How does a helical protein grip a surface where greasy and charged side chains lie side by side? The target, a UBC core domain-containing protein from the Bacteroidota/Chlorobiota group, poses this problem across several strands and their adjoining loops. Covering such a surface displaces water, which is favorable for hydrocarbon but costly for an unpartnered charge.

Target sequence: MSPRQRRIQADFEKLKNEFYNHPYIKLIYDDSDGNIPERYFVIFKNISGIKLNPDSTRENKIIEKINEHKIEIYLHIDYPKVKPQCYMLTDIFHPNFRMASPNDICIGDFWAPGETLVDIIYQIGEMIQFKNYNVTSPLNGVAAKWARENENLFPIDNKEIRTGEIEIELKNNDDSGNEITIELK

The starting design, a 70-residue minibinder: QDDDFDDDDDEEFRAWRRRRRQRFDDDDDDDDDDDRALRRLLSLLAADDGFSLREQYRLVRRFYARRRRR

In silico complex, binder last:
């Protein structure tokens, strides 16, 4: 078994362990025929991002909140020497998501083989929430301009999505803040 | 309406969707390994109302772009 094959097998085990019962993130992959997956589809459920309403014009952008997002992660031949390829399959209005072919997602220039696919998925989820975004080198310049002009709206979603930081919010007598806590099993 | 855009990608998607419906007799003899791999991925995405046709098309478009680069 090659070093690449050992890494991809370890990636698969880590992904299954992390997302097995995740409340917001579901993995879809083909592990039939005893093959280790090299392509993952990820569904982010109940995580708010934005898209442009189809009625938007150049002068009047109409923002629509979207709560379900789907991406593709592909472990190409040069992986893990080179970062995985990430693509958006659903509509989004965000500086770091290209909304034209090939619909790639820019996760930044930093990549080390010690980075995990788990970390990448969480980073993309936080990008969707506008907790993480880059307006300096955007893939979508219109969205970057809009984001610079609307920083007071961000993040669009305050929900914690990383497993160790998710808590269930218990509302008692309304003395508490607006935090939402979700318990993971 | 939820899937429709008013641009060039929308026209390409509609053409793909039409060809997909018309391809009842072609999928037996002439398939290569890349076609079979793509169909298996599309079956995975279509299961249990998972991915819309437009979402599937975004995957398909990348496969067709690679073929034209041969």
């Amino acid at each position: 078994m090659s070093p690449r094959q050992r890494r991809i097998q370890a990636d698969f085990e880590k992904l299954k362990n992390e997302f097995y019962n995740h409340p917001y993130i579901k993995l879809i992959y083909d592990d039939s025929d005893g093959n280790i997956p090299e392509r993952y589809f990820v569904i982010f459920k109940n995580i708010s991002g934005i898209k442009l309403n189809p009625d938007s014009t150049r002068e009047n952008k109409i923002i629509e909140k979207i709560n379900e997002h789907k991406i593709e992660i592909y472990l190409h031949i040069d992986y893990p020497k080179v970062k995985p390829q990430c693509y958006m399959l659903t509509d989004i209005f965000h500086p770091n998501f290209r909304m034209a072919s090939p619909n790639d997602i820019c996760i930044g220039d930093f990549w080390a083989p010690g980075e995990t696919l788990v970390d990448i998925i969480y980073q993309i989820g936080e990008m969707i929430q506008f907790k993480n975004y880059n307006v300096t080198s955007p893939l979508n310049g219109v969205a970057a301009k809009w984001a610079r002009e609307n920083e007071n709206l961000f993040p669009i979603d305050n929900k914690e999505i990383r497993t160790g930081e998710i808590e269930i919010e218990l509302k008692n007598n309304d003395d508490s803040g607006n935090e939402i806590t979700i318990e993971l099993k | 309406q939820d899937d429709d855009f008013d641009d060039d990608d929308d026209e390409e998607f509609r053409a793909w969707r039409r060809r997909r419906r018309q391809r009842f007799d072609d999928d037996d003899d002439d398939d290569d390994d890349d076609d079979r791999a793509l169909r298996r991925l599309l079956s995975l995405l279509a299961a249990d109302d998972g991915f819309s046709l437009r979402e599937q098309y975004r995957l398909v478009r990348r496969f067709y772009a690679r073929r034209r680069r041969r």

All structures and binding effects here come from computation, not measurement. Each candidate makes changes to the binder and is compared with the working design, the best one so far.

Problem. Relative to the starting design, is the Arg40Asn/Arg62Lys candidate predicted to be a tighter or a looser binder?

Solution. Much looser, by prediction. In the starting binder, Arg40 on helix 2 forms salt bridges with target Asp30 and Asp33. Arg62 on helix 3 pairs with target Glu72, rests on Tyr87 and hydrogen-bonds to the Pro102 backbone. The candidate cannot be placed reliably, so its contacts are unknown. Neutral asparagine cannot form salt bridges, a plausible cost, but neither change is tested alone.

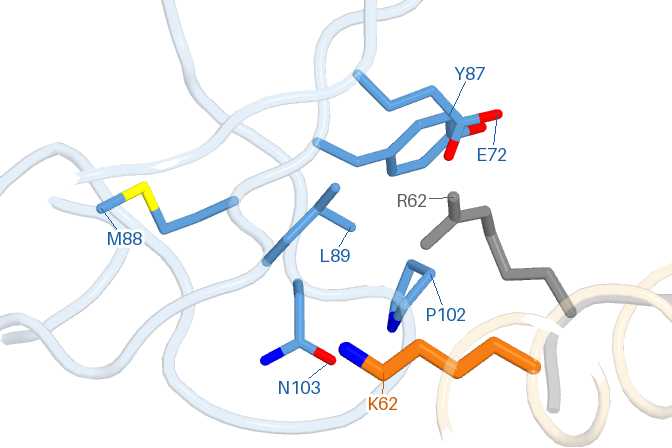
Arg62Lys, with the old side chain in gray, the new in orange, and target residues including Glu72, Tyr87 and Pro102 in blue. Throughout, dashed lines are the polar contacts of just the one model drawn; only those that persist from model to model count as bonds in the text.

Problem. Is Arg40Val/Glu55Asp/Arg61Lys/Arg66Met likely to gain or lose affinity?

Solution. Likely to lose a great deal, and no dependable binding arrangement emerges. The binder again gives up Arg40. On helix 3, it shortens Glu55, the partner of target Lys70, and replaces Arg61, which hydrogen-bonds to target Asn103. Removing Arg66 from beside target Arg39 should ease repulsion, but any such benefit is overwhelmed.

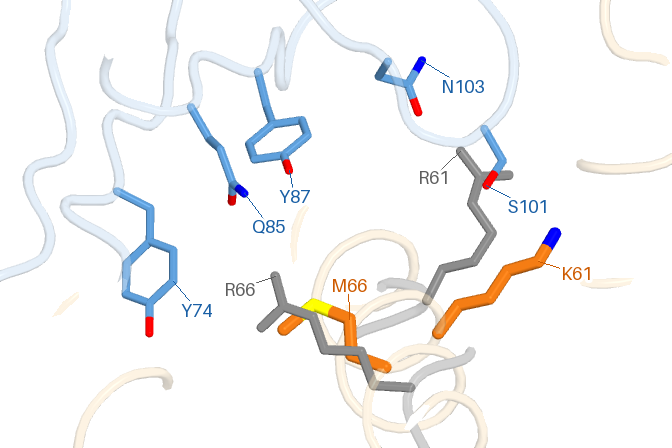
Arg66Met and Arg61Lys, overlaid on the earlier design's pose, near target Tyr74, Tyr87 and Asn103.

Problem. Is Leu59Val/Val60Ala/Arg62Ile/Arg66Gln harmful or helpful?

Solution. Helpful, according to the prediction, and it becomes the working design. All four changes lie on helix 3. Where Arg66 faced a like charge, Gln66 hydrogen-bonds to target Arg39 and Glu72 and lies against Tyr74 and Tyr87. An amide both donates and accepts hydrogen bonds, which may suit these oppositely charged neighbors. Binder Ile62 gives up arginine's polar contacts but stays on target Tyr87. Val59 keeps target Phe41 and adds Leu89, while position 60 has no lasting contact. The credit cannot be divided.

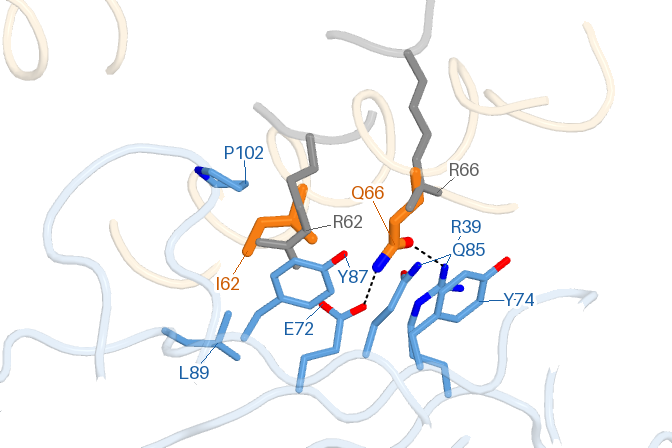
Arg62Ile and Arg66Gln with target Arg39, Glu72, Tyr74 and Tyr87.

Problem. If Ser52His/Glu55Arg/Ile62Met/Gln66Asn were built, would it beat the working design at binding?

Solution. Probably not; it is expected to fall far short, and its position on the target is uncertain. Glu55Arg puts a positive charge where an acid paired with target Lys70, a residue that the binder's loop Ser52 only grazes. The shorter Asn66 may miss glutamine's hydrogen bonds, and Met62 may sit differently on target Tyr87. Charge reversal is a reasonable suspect, though unproven.

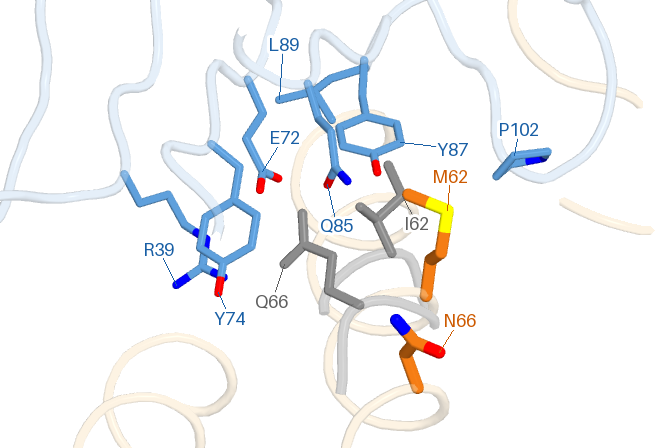
Gln66Asn and Ile62Met, overlaid on the earlier design's pose, near target Arg39, Glu72 and Tyr87.

Problem. How does Leu44His/Asp48Leu alter the interaction with the target?

Solution. It leaves the predicted strength about the same, and the working design stays. On helix 2, Leu44 covers target Ile28, Tyr29 and Asp30, whereas histidine meets only Asp30. Asp48Leu trades a salt bridge with target Lys26 for packing against Ile28. The new nonpolar contact may offset the losses.

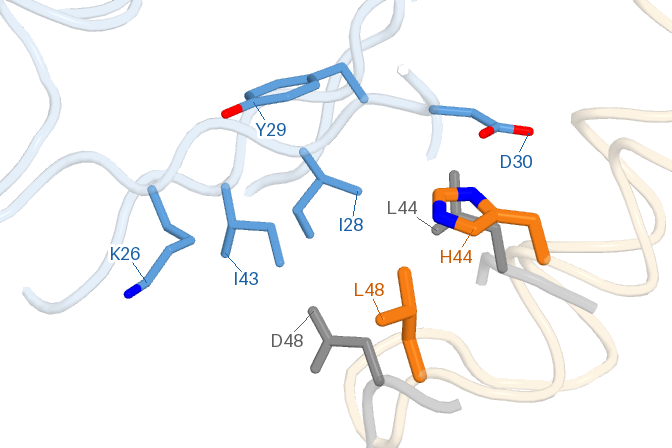
Leu44His and Asp48Leu with target Lys26, Ile28, Tyr29 and Asp30.

Problem. Compared with the working design, should Arg23Phe/Phe24Leu/Leu41Ile bind more tightly or more loosely?

Solution. More tightly, as modelled, so all three changes are carried forward. Positions 23 and 24 on helix 1 make no lasting target contact before or after. On helix 2, Ile41 lies against target Arg39 and Phe41, just as leucine did. Elsewhere, binder Leu44 gains target Phe41, while binder Phe63 eases away from target Arg39. Subtle repacking may help, but the contacts do not clearly explain the gain.

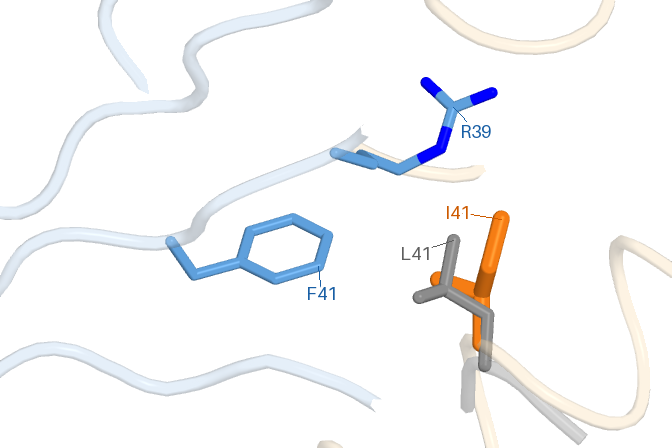
Leu41Ile beside target Arg39 and Phe41.

Problem. Would you expect Ile41Val/Arg58His/Gln66Phe to gain or lose affinity?

Solution. A large loss is predicted. Val41 retains target Phe41 but not Arg39. Arg58 on helix 3 pairs with target Asp91, hydrogen-bonds to the Met88 and Thr90 backbones, and touches Leu89 and Asn103; histidine keeps only Leu89. Phe66 rests on target Gln85 and Tyr87 but cannot make glutamine's hydrogen bonds. Together these losses probably outweigh the return of binder Phe63 to target Arg39.

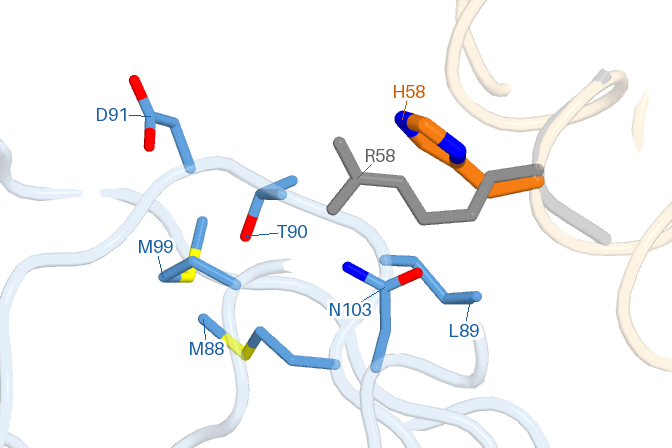
Arg58His with target Met88, Leu89, Thr90, Asp91 and Asn103.

Problem. Does Asp4Ile/Ile41Asp/Leu45Phe/Glu55Asp harm or help?

Solution. It does severe harm in the prediction, which yields no trustworthy complex. Binder Ile41 and Leu45 both cover target Phe41 from helix 2, so adding a charge at one and bulk at the other could disturb that packing. Asp55 may be too short to pair well with target Lys70. Binder Asp4, in a loop, has no steady contact to lose.

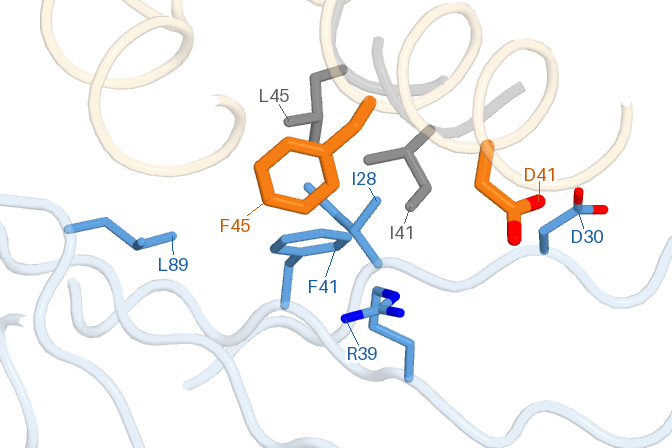
Leu45Phe and Ile41Asp, overlaid on the earlier design's pose, near target Ile28, Arg39 and Phe41.

Problem. Assuming Asp3Val/Phe63Pro/Arg67Asp were made, would it outbind the working design?

Solution. Probably not; computed binding is far weaker. Position 3 stays out of steady contact, and Asp67 removes a positive charge near target Arg39. Phe63 brushed that arginine, whereas Pro63 meets target Pro102 as the binder shifts. Binder Leu44 loses target Phe41, and binder Arg58 and Gln66 lose hydrogen bonds to target Met88 and Arg39, respectively. Proline lacks a backbone amide hydrogen and may distort helix 3.

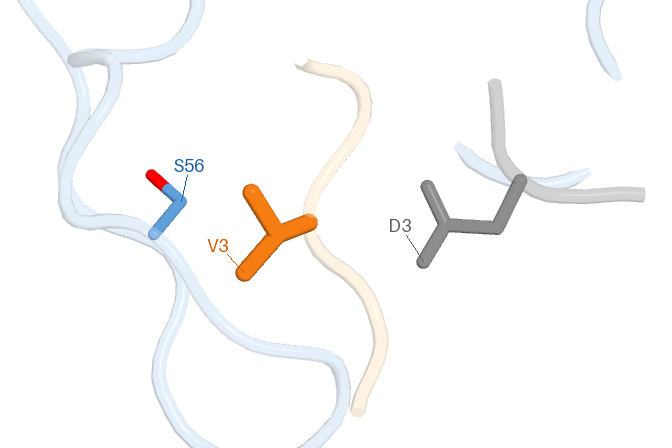
Asp3Val and target Ser56, with the old binder overlaid on the new pose.

Problem. What does Arg40Tyr/Phe51Glu/Glu55Tyr/Phe63Trp do to the interaction?

Solution. The predicted interaction is greatly diminished, with no reliable docking position. The tyrosines remove the charges that pair with target Asp30 and Lys70. The binder's loop Phe51 nestles among target Ile28, Phe41, Ile43 and Lys70, a largely nonpolar setting where glutamate would probably be costly to bury. Trp63 enlarges a residue at the interface's edge. Any of these could contribute.

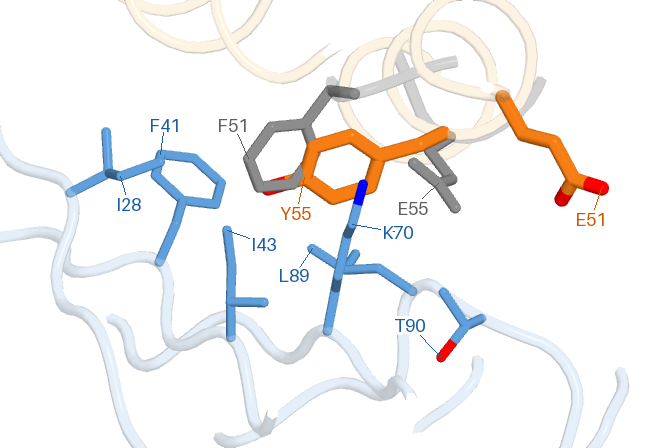
Glu55Tyr and Phe51Glu with target Ile28, Phe41, Ile43 and Lys70.

Problem. Is Asp3Glu/Ile41Asp/Phe63Met modelled as a tighter or a looser binder than the working design?

Solution. Looser, in the model. Asp41 forms a salt bridge with target Arg39 and still touches Phe41, Met63 settles against that same arginine, and position 3 remains free. These contacts alone do not explain the loss. Perhaps stripping water from a carboxylate beside an aromatic ring costs more than the salt bridge repays.

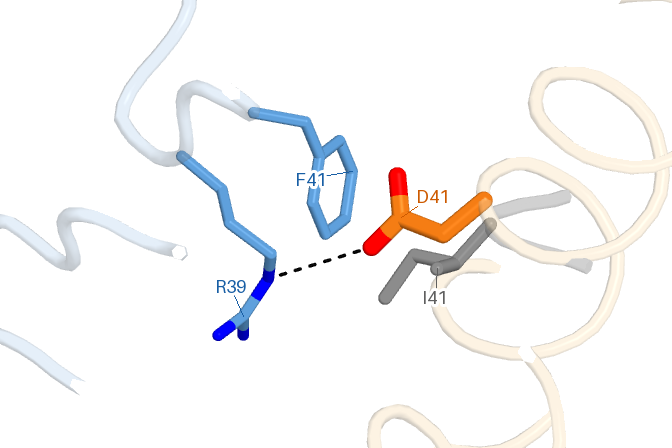
Ile41Asp beside target Arg39 and Phe41.

Problem. Is affinity likely to rise or fall with Asp2Tyr/Asp48Glu/Arg58Leu/Gln66Glu?

Solution. Likely neither; predicted affinity holds, and the changes are not kept. Loop position 2 makes no steady contact, and Glu48 preserves aspartate's contacts with target Lys26 and Ile28. Leu58 loses arginine's polar bonds but still touches target Leu89 and Asn103. Glu66 pairs with target Arg39 and hydrogen-bonds to Tyr87, yet sits near the negative Glu72. Either packing suffices at position 58, or gains elsewhere compensate.

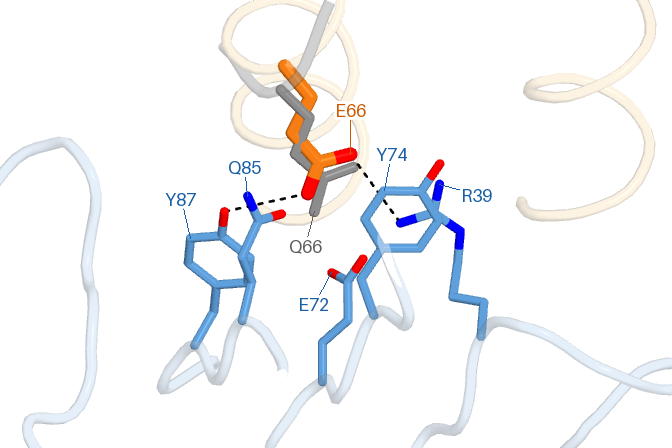
Gln66Glu with target Arg39, Glu72, Tyr74 and Tyr87.

Problem. Is Phe51Glu/Arg58Asn/Arg67Tyr harmful or helpful?

Solution. Very harmful, by prediction, and the candidate finds no convincing placement. Glutamate again replaces the ring that covers target Ile28, Phe41 and Ile43. Asn58 may be too short to span the target loop around Leu89, while Tyr67 removes a like charge near target Arg39. Phe51Glu has now appeared in two large losses, though never alone.

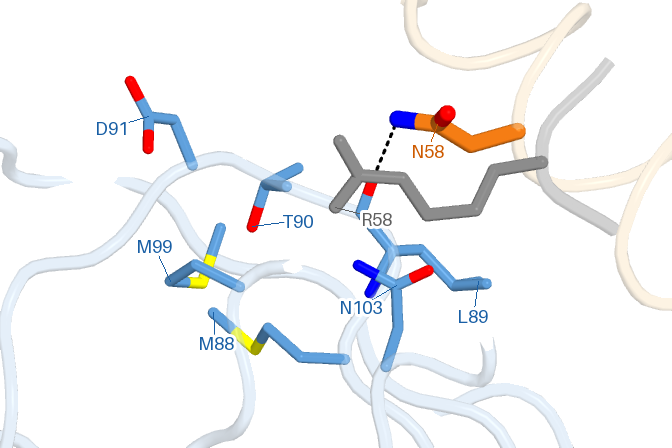
Arg58Asn with target Leu89, Thr90, Asp91 and Asn103.

Problem. If Asp48Ser/Gly50Glu were built, would it beat the working design?

Solution. Most likely, yes; predicted binding improves, and this becomes the working design. Ser48 releases target Lys26 but stays against Ile28. In the binder's loop, Glu50 keeps glycine's backbone hydrogen bond to target Lys70, adds salt bridges with Lys26 and Lys45, and lies across Ile28 and Ile43. The acid seems better placed here, despite nearby target Glu68, although the two changes are only tested together.

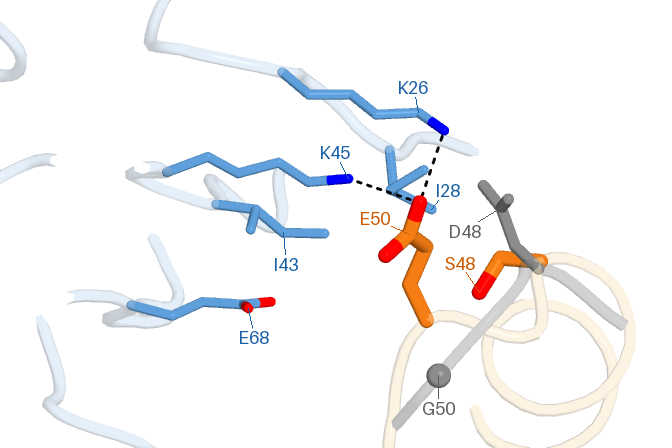
Gly50Glu and Asp48Ser with target Lys26, Ile28, Ile43, Lys45 and Glu68.

Problem. How does Asp3Ser/Ala15Arg/Ser43Arg/Ile62Thr affect the interaction?

Solution. Its computed strength is essentially unaltered, so the working design stands. Binder positions 3, 15 and 43 have no lasting target contact in either form. Thr62 touches target Pro102 instead of Tyr87. Nearby contacts rearrange, including a hydrogen bond from binder Arg61 to target Asn103, and these exchanges may balance.

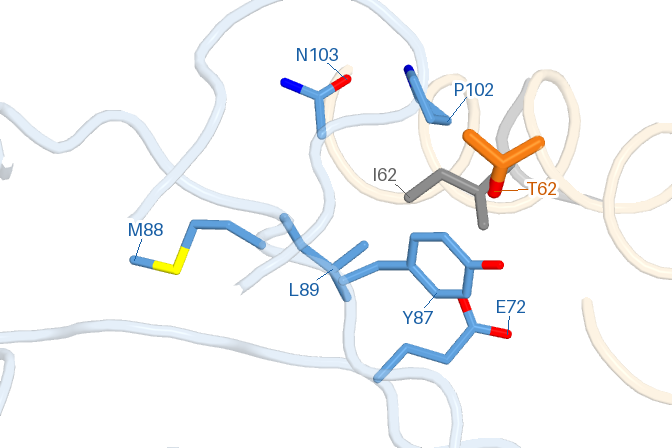
Ile62Thr with target Tyr87, Pro102 and Asn103.

Problem. Relative to the working design, is Arg17Glu/Arg19Glu/Ala65Val expected to bind more tightly or more loosely?

Solution. Neither; predicted affinity roughly matches, and the candidate is set aside. Both charge reversals lie on helix 1, out of steady contact. On helix 3, Val65 rests on target Pro102, which alanine only skims, but this apparently adds little.

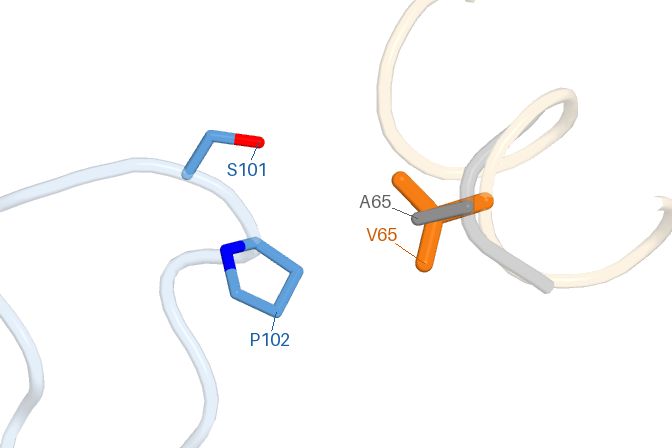
Ala65Val beside target Ser101 and Pro102.

Problem. Is Asp9Thr/Ala37Glu likely to gain or lose affinity?

Solution. Likely neither; modelled affinity holds, and the working design is unchanged. Position 9 on helix 1 stays off the interface. On helix 2, Glu37 forms a salt bridge with target Arg39 where alanine had no steady contact. Competition from water may leave that pairing with little net value.

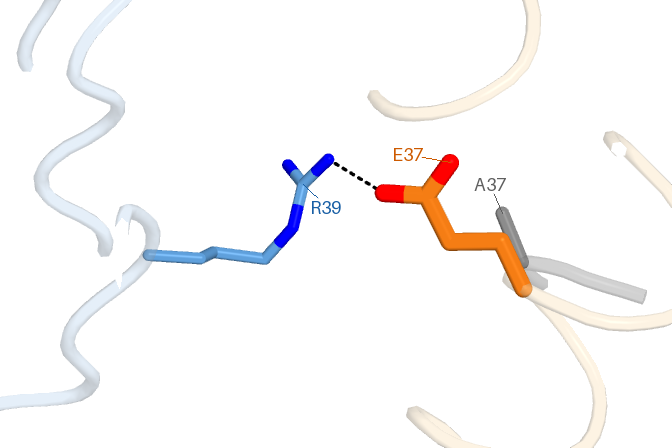
Ala37Glu beside target Arg39.

The best design overall combines Leu59Val/Val60Ala/Arg62Ile/Arg66Gln, Arg23Phe/Phe24Leu/Leu41Ile and Asp48Ser/Gly50Glu. It is predicted to bind far better than the start, with a confidently modelled interface.

Final sequence: QDDDFDDDDDEEFRAWRRRRRQFLDDDDDDDDDDDRALRRILSLLAASDEFSLREQYRVARIFYAQRRRR

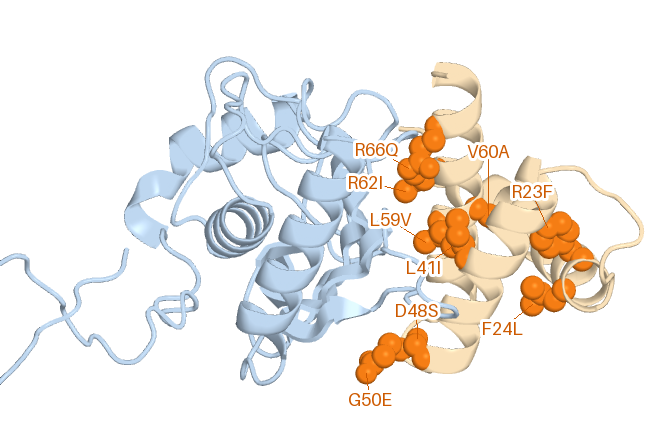
The final complex, with the target in pale blue, the binder in pale orange, and side chains that differ from the start as orange spheres.

The predictions favor a nonpolar center, with binder Ile41, Leu44, Leu45, Phe51 and Val59 covering the patch formed by target Ile28, Phe41, Ile43 and Leu89. Around it they favor matched charges: binder Arg40 with target Asp30, Glu50 with target Lys26 and Lys45, and Glu55 with target Lys70. Binder Arg58 pairs with target Asp91, although leucine is tolerated there in one combination. Position 66 appears to suit a side chain of glutamine's length that can hydrogen-bond near target Arg39 and Glu72, while position 62 needs no charge and accommodates isoleucine or threonine.

Because the changes come in groups, the warnings are inferences. The predictions disfavor acids at binder positions 41 and 51, replacement of Arg40 or Glu55, and proline within helix 3. They also give little reward for an extra contact at the rim, and favor added charge where it finds opposite partners while leaving the nonpolar center intact.